# Reshaping a nanobody against a bacterial conserved domain protein

Our target was a conserved domain protein from Gammaproteobacteria.

Target sequence: MIQLYQPGSATNRPRVDMPTEKLKSLLQELKSELRDAKNADEETRDLMLSLDTQLQAVLNTSSPIDPTIEDTLTELESRFAVDHPIAERCVREILDALNKMGI

The site was a helical surface where acidic side chains lay beside leucines and small polar residues. We began with a 119-residue nanobody that met it with its three binding loops, CDR1 to CDR3, and part of its framework.

Starting sequence: EVQLVESGGGVVQPGGSLRLSCAASGSISNIDGMAWYRQAPGKQRELVALISSSGFIYSADSVKGRFTISRVNAKDTVYLQMNSLRPEDTALYYCYMLTLARRGFVRYWGQGTLVTVSS

This is the structural model for those sequences.
Amino acid sequence: MIQLYQPGSATNRPRVDMPTEKLKSLLQELKSELRDAKNADEETRDLMLSLDTQLQAVLNTSSPIDPTIEDTLTELESRFAVDHPIAERCVREILDALNKMGI
Amino acid sequence: EVQLVESGGGVVQPGGSLRLSCAASGSISNIDGMAWYRQAPGKQRELVALISSSGFIYSADSVKGRFTISRVNAKDTVYLQMNSLRPEDTALYYCYMLTLARRGFVRYWGQGTLVTVSS
Repeated sequence: MIQLYQPGSATNRPRVDMPTEKLKSLLQELKSELRDAKNADEETRDLMLSLDTQLQAVLNTSSPIDPTIEDTLTELESRFAVDHPIAERCVREILDALNKMGI
Repeated sequence: EVQLVESGGGVVQPGGSLRLSCAASGSISNIDGMAWYRQAPGKQRELVALISSSGFIYSADSVKGRFTISRVNAKDTVYLQMNSLRPEDTALYYCYMLTLARRGFVRYWGQGTLVTVSS
């Protein structure tokens, strides 16, 4: 006789905390890149500043999020992704987080 | 069109202090970062200090411990407190603000405010 556990209580689902911790770790890595930016060109610093802002917005779930942000980030990535691996990771993780939020 | 307006430049003796201020003439949505740059005669423009939207601060090694960048959280205003000024700090100081718009970066520059350190 096979015993079946009844699904449907919902409160026992694993929490989705791992994306938040990944985003926090990525933010710390980005801040480290900004600290080392004294030899980086102005464009690289601007890219890192903007990604810092977007990571913070995603981590702060009470912040308004611009509904056009996906298109903006995609265009930004296409300009810089080859030369900036941290930027590619930041854009990918931000877009993934926005998708999970239904934006 | 939004413009950045610097103030607080002037002539000061070595060891003195100045506080630069910069404000936007209109509203700038979602400022990603603010900075001060400077350009001395015959030199390239260099980053002096920046502050991110999350409060991360960078200062150039040449000014570390002497200059402090800050912002007012509710306003599009950035400050540079300059202490222990030296003749080599003489330069035109530019305010800078960065935002990300739909089609990419939008960069705002002030016209500059002159700082002269001389006895």

Every structure and binding effect here came from computation, not measurement. Numbering runs sequentially along each chain, without an antibody scheme. Each round mutated the best nanobody so far, the template.

## Round 1: Ser53 to Thr, Ser54 to Lys, Arg107 to Ser

In CDR2, Ser53 hydrogen-bonded to the target's Thr53, while Ser54 bonded to its Asp52 and touched Gln56. In CDR3, Arg107 formed salt bridges with the target's Glu43 and Asp46. Against the template, this variant was predicted to bind far more weakly. No reliable pose emerged. Losing the salt bridges may have mattered, but the three mutations could not be separated.

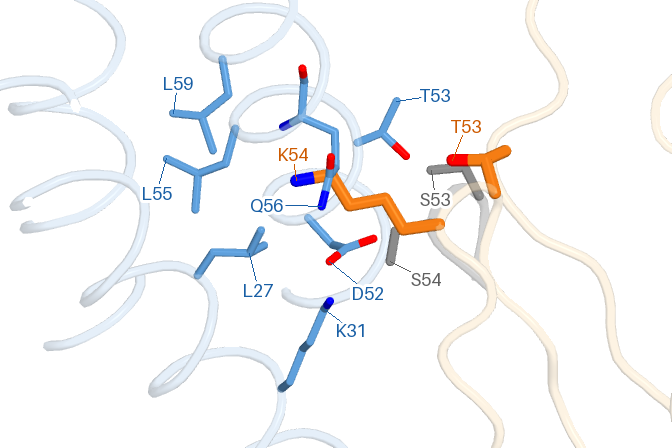
Ser53 to Thr and Ser54 to Lys, overlaid on the template's pose near Asp52, Thr53 and Gln56, with old side chains gray, new ones orange and target residues blue. Dashes in these pictures mark polar contacts in a single prediction; the text follows the consensus of the predictions, so the two can differ.

## Round 2: Arg102 to Thr

Arg102, in CDR3, rested against the target's Thr68. Changing it to threonine left predicted affinity about the same, and we kept the template. Threonine only grazed the target's Thr68, Thr72 and Glu75, suggesting that the arginine had contributed little.

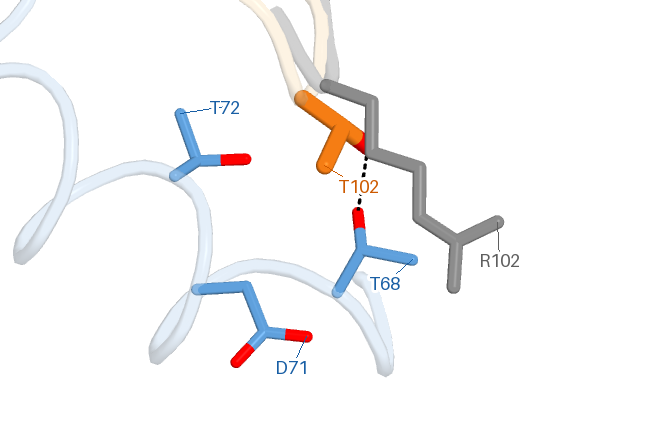
Arg102 to Thr beside the target's Thr68, Asp71 and Thr72.

## Round 3: Ala101 to Gly, Arg103 to Leu, Arg107 to Ala

Within CDR3, Ala101 brushed the target's Thr72, Arg103 had no lasting contact, and Arg107 paired with the target's Glu43 and Asp46. With these mutations applied, predicted binding fell sharply. The model found no convincing pose. Arg107's charge was again a suspect, though glycine might also have loosened the loop.

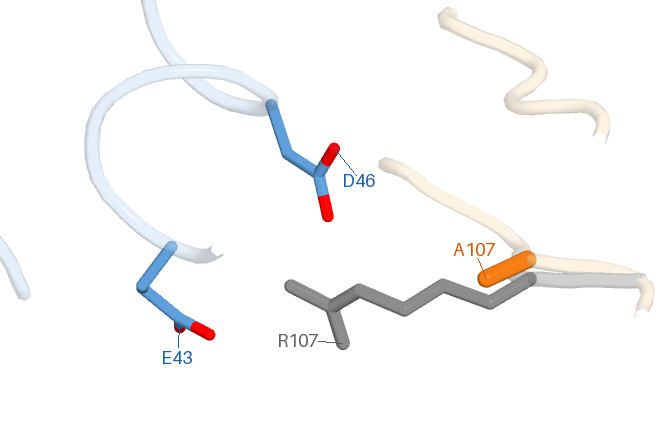
Arg107 to Ala, overlaid on the template's pose near the target's Glu43 and Asp46.

## Round 4: Arg102 to Leu, Arg103 to Thr

Of these CDR3 arginines, only Arg102 held a steady contact, with the target's Thr68. The binder bearing both mutations was predicted to engage far less tightly than the template. Its pose was uncertain, and the sparse original contacts did not explain so large a loss.

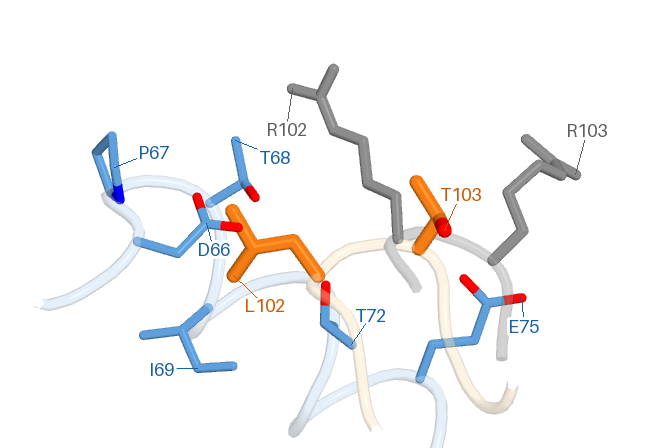
Arg102 to Leu and Arg103 to Thr, overlaid on the template's pose near the target's Pro67, Thr68 and Thr72.

## Round 5: Asp32 to Gln, Arg103 to Lys

Asp32, in CDR1, lay against the target's Ser50 and Thr53, hydrogen-bonding to both; Arg103 had no stable partner. The modelled interaction gained strength, and this variant became the template.

Gln32 kept the Ser50 bond and both packing contacts, while its Thr53 bond now involved backbone. The binder's Ser53 likewise switched to a backbone bond with that threonine. Lys103 stayed unengaged. A neutral amide plausibly suited this acidic surface better than aspartate, although neither mutation was tested alone.

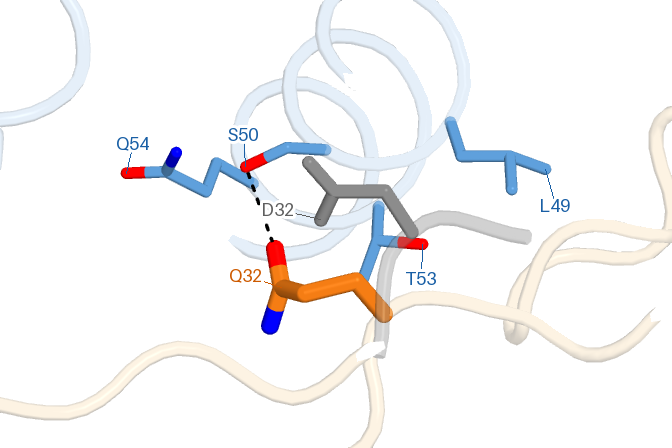
Asp32 to Gln beside the target's Ser50 and Thr53.

## Round 6: Lys103 to Arg, Gly104 to Arg, Phe105 to Leu

In CDR3, Lys103 and Gly104 made no persistent contacts, while Phe105 lay on the target's Asp46, Leu47 and Ser50. Compared with the template, the variant was predicted to bind tighter, so we carried all three mutations forward.

The restored Arg103 now packed against the target's Pro67 and Thr68 and formed a salt bridge with Asp71. Leu105 retained the target's Asp46 and Leu47, Arg104 found no steady partner, and the binder's Leu100 gained the target's Gln54. Since Arg103 had been idle originally, its altered surroundings probably helped position it.

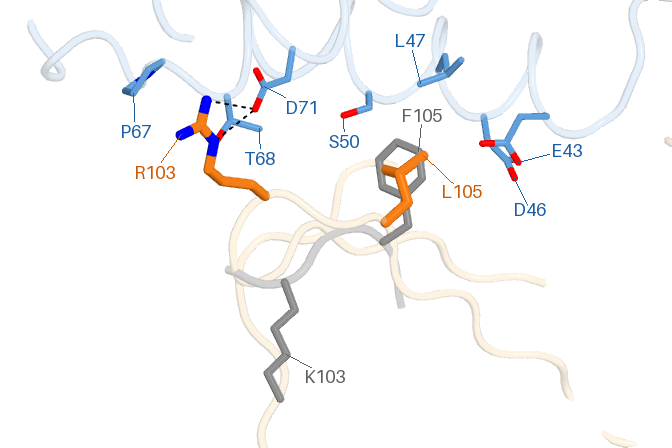
Lys103 to Arg and Phe105 to Leu with the target's Asp46, Leu47, Pro67, Thr68 and Asp71.

## Round 7: Phe56 to Trp

Phe56, in CDR2, touched the target's Lys31 and Asp52. The change to tryptophan increased predicted affinity, giving us a new template. Trp56 kept both contacts and added the target's Leu34, Met48 and Leu49. Its larger ring probably buried more of this hydrophobic patch, and here the gain belonged to a single mutation.

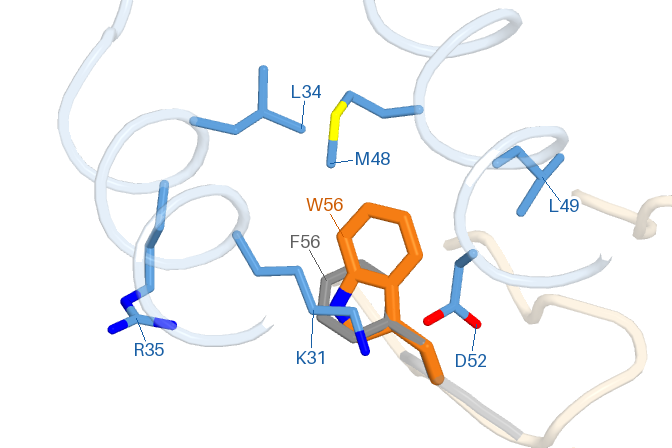
Phe56 to Trp among the target's Lys31, Leu34, Met48, Leu49 and Asp52.

## Round 8: Ser54 to Asn, Arg103 to Phe

Ser54 bonded to the target's Asp52 and touched Gln56; Arg103 met its Pro67, Thr68 and Asp71. Once both were replaced, predicted binding went down, and the template stood.

Asn54 kept Gln56 but bonded to the target's Thr53 backbone instead of Asp52. Phe103 touched only Thr68. An uncharged ring cannot form the Asp71 salt bridge, a likely cost, though asparagine may have contributed.

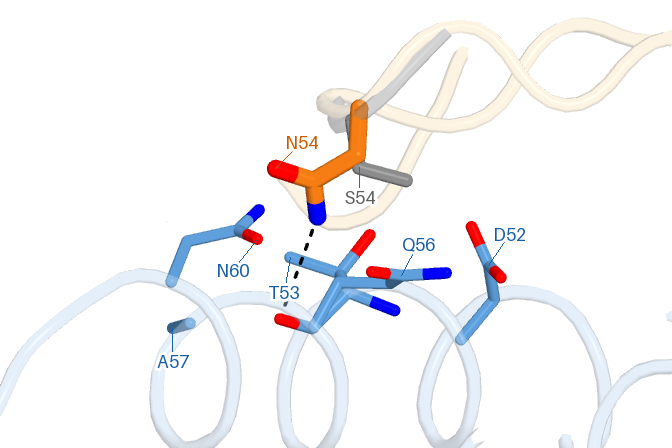
Ser54 to Asn beside the target's Asp52, Thr53 and Gln56.

## Round 9: Leu98 to Phe

Leu98, in CDR3, sat against the target's Asp46 and Leu49. The phenylalanine variant was predicted to hold the target far less tightly than the template did.

Phe98 touched the same residues, but the binder's Gln32, Ser52 and Ser53 lost contacts around the target's Asp52 and Thr53, although Ser53 gained a hydrogen bond. The bulkier ring may have nudged the neighboring loops out of place.

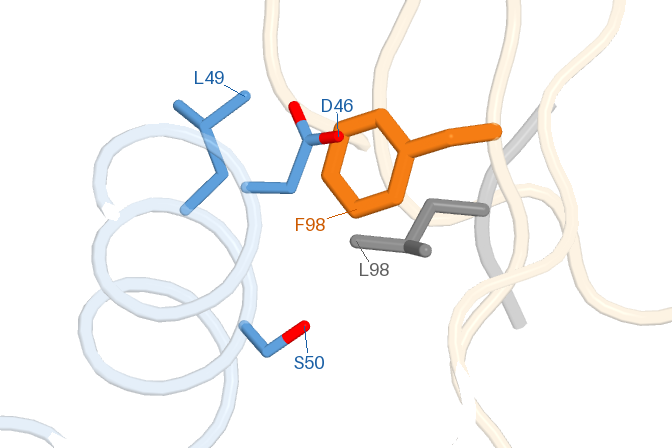
Leu98 to Phe beside the target's Asp46, Leu49 and Ser50.

## Round 10: Leu98 to Val

The same leucine, spanning the target's Asp46 and Leu49, next became valine. The modelled interaction roughly kept its strength, and Leu98 stayed. Val98 touched only Asp46, and the binder's Ser52 also lost Leu49. This position apparently tolerated a smaller hydrophobic side chain more readily than a larger one.

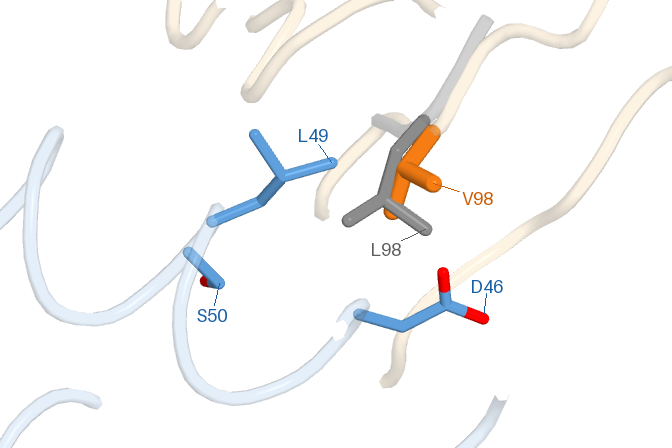
Leu98 to Val beside the target's Asp46, Leu49 and Ser50.

## Round 11: Leu98 to Asp, Leu100 to Phe

Leu98 contacted the target's Asp46 and Leu49, and nearby Leu100 its Gln54 and Thr68. Beside the template, this variant was a far weaker predicted binder. It had no dependable pose. Asp98 could have been repelled by Asp46, or Phe100 could have crowded the interface.

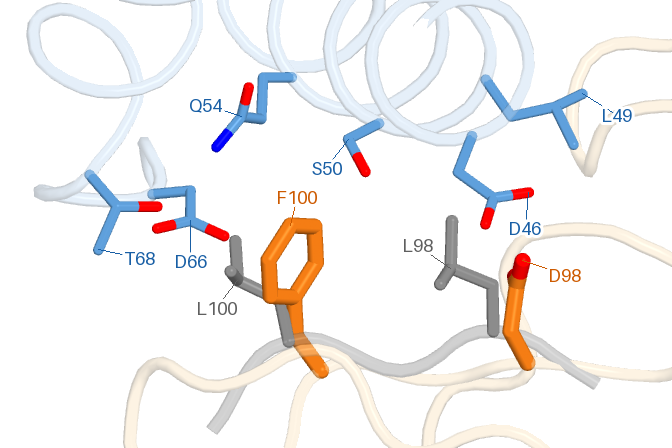
Leu98 to Asp and Leu100 to Phe near the target's Asp46, Leu49, Gln54 and Thr68.

## Round 12: Leu50 to Asp, Tyr96 to Phe

Leu50, in CDR2, skimmed the target's Leu49, while Tyr96, in CDR3, packed and hydrogen-bonded against its Asp46. Together, the mutations scarcely altered predicted affinity, and neither was kept.

Asp50 settled against Leu49, Phe96 kept its packing without the bond, and a few contacts elsewhere disappeared. The tyrosine hydroxyl seemed dispensable, unless the mutations offset each other.

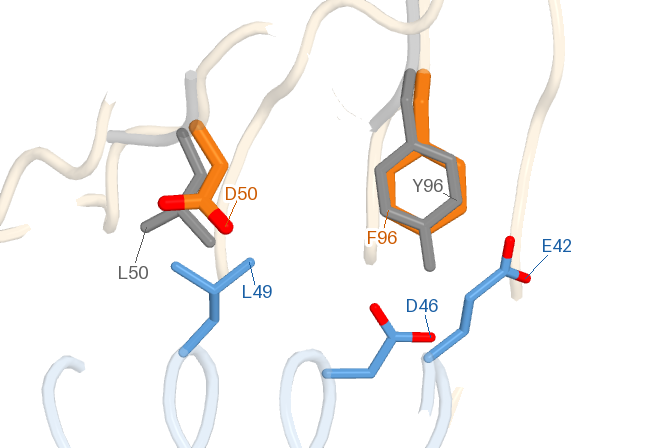
Leu50 to Asp and Tyr96 to Phe near the target's Glu42, Asp46 and Leu49.

## Round 13: Arg107 to Glu

Arg107 still bridged the target's Glu43 and Asp46. With glutamate there, predicted binding dropped steeply. No trustworthy pose remained. This lone mutation probably turned attraction into repulsion, consistent with the losses in rounds 1 and 3.

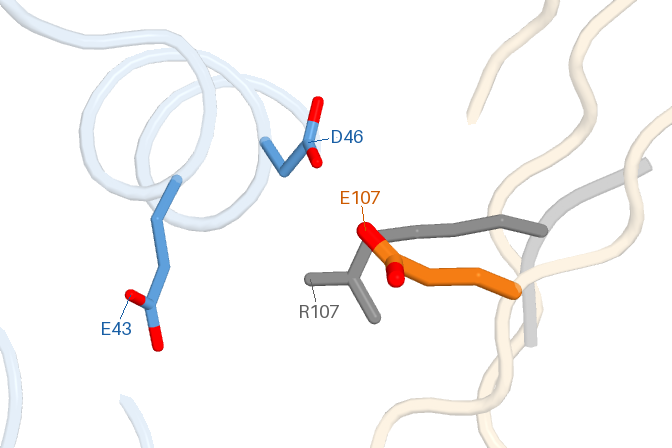
Arg107 to Glu beside the target's Glu43 and Asp46.

## Round 14: Gln32 to Phe, Ser52 to Leu

Gln32 bonded to the target's Ser50 and Thr53. Ser52, in CDR2, touched the target's Leu49 and bonded to Asp52. The binder carrying both replacements was predicted to engage far less tightly than the template. It could not be placed with confidence. Both new side chains were bulkier and unable to hydrogen-bond, so either might have disrupted this polar patch.

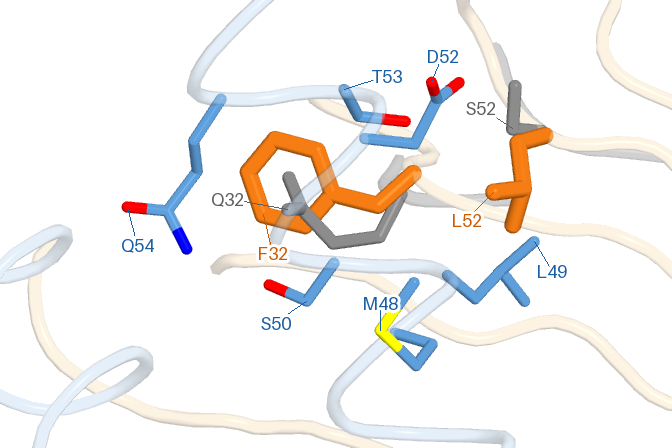
Gln32 to Phe and Ser52 to Leu, overlaid on the template's pose near the target's Ser50, Asp52 and Thr53.

## Round 15: Gly33 to Tyr, Ile51 to Pro, Arg107 to Ala

Gly33 in CDR1 and Ile51 in CDR2 each grazed the target's Leu49, while Arg107 held its Glu43 and Asp46. The modelled interaction lost much of the template's strength.

The nanobody adopted a different pose, with Tyr33 on the target's Asp46, Leu49 and Ser50, Pro51 brushing Thr53, and Ala107 disengaged. Added bulk, a constrained backbone and lost salt bridges were all plausible causes.

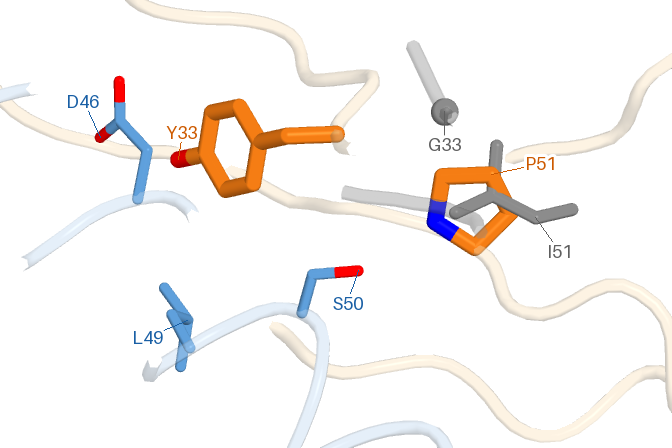
Gly33 to Tyr and Ile51 to Pro near the target's Asp46, Leu49 and Ser50, with the old binder overlaid on the new pose.

## Round 16: Ser54 to Lys

Ser54 bonded to the target's Asp52 and touched Gln56. The lysine variant and the template were predicted to bind about equally, so serine stayed.

Lys54 lay along the target's Thr53, Gln56 and Ala57 without the Asp52 bond, perhaps compensating through packing. That cast suspicion on the other mutations in round 1, although the template had since changed.

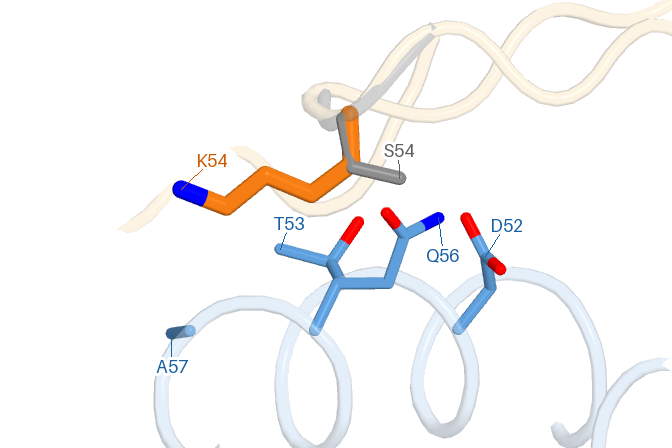
Ser54 to Lys beside the target's Asp52, Thr53, Gln56 and Ala57.

## What this target wants

The best design came from round 7, carrying Asp32 to Gln, Phe56 to Trp, Gly104 to Arg and Phe105 to Leu. Its interface was confidently modelled, and it was predicted to bind far better than the starting nanobody.

Final sequence: EVQLVESGGGVVQPGGSLRLSCAASGSISNIQGMAWYRQAPGKQRELVALISSSGWIYSADSVKGRFTISRVNAKDTVYLQMNSLRPEDTALYYCYMLTLARRRLVRYWGQGTLVTVSS

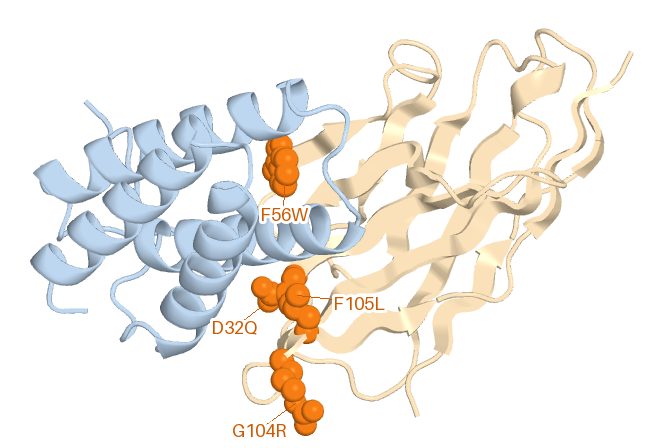
The final complex, with the target pale blue, the binder pale orange and side chains that differ from the start as orange spheres.

The predictions favored positive charge facing the target's acids, most clearly Arg107 against Glu43 and Asp46, and probably Arg103 against Asp71. They favored a broad aromatic, Trp56, over the target's Leu34, Met48 and Leu49, and a modest aliphatic side chain, leucine or valine, at binder position 98.

With evidence only from combined mutations, they also favored polar Gln32 and Ser52 along the target's Ser50, Asp52 and Thr53, and leucines at binder positions 100 and 105. Position 54 tolerated lysine and, in the starting design, position 102 tolerated threonine.

Above all, the predictions argued against an acid at 107, an aromatic ring at 98, and combinations that removed Arg107 or replaced the polar pair at 32 and 52 with hydrophobic bulk.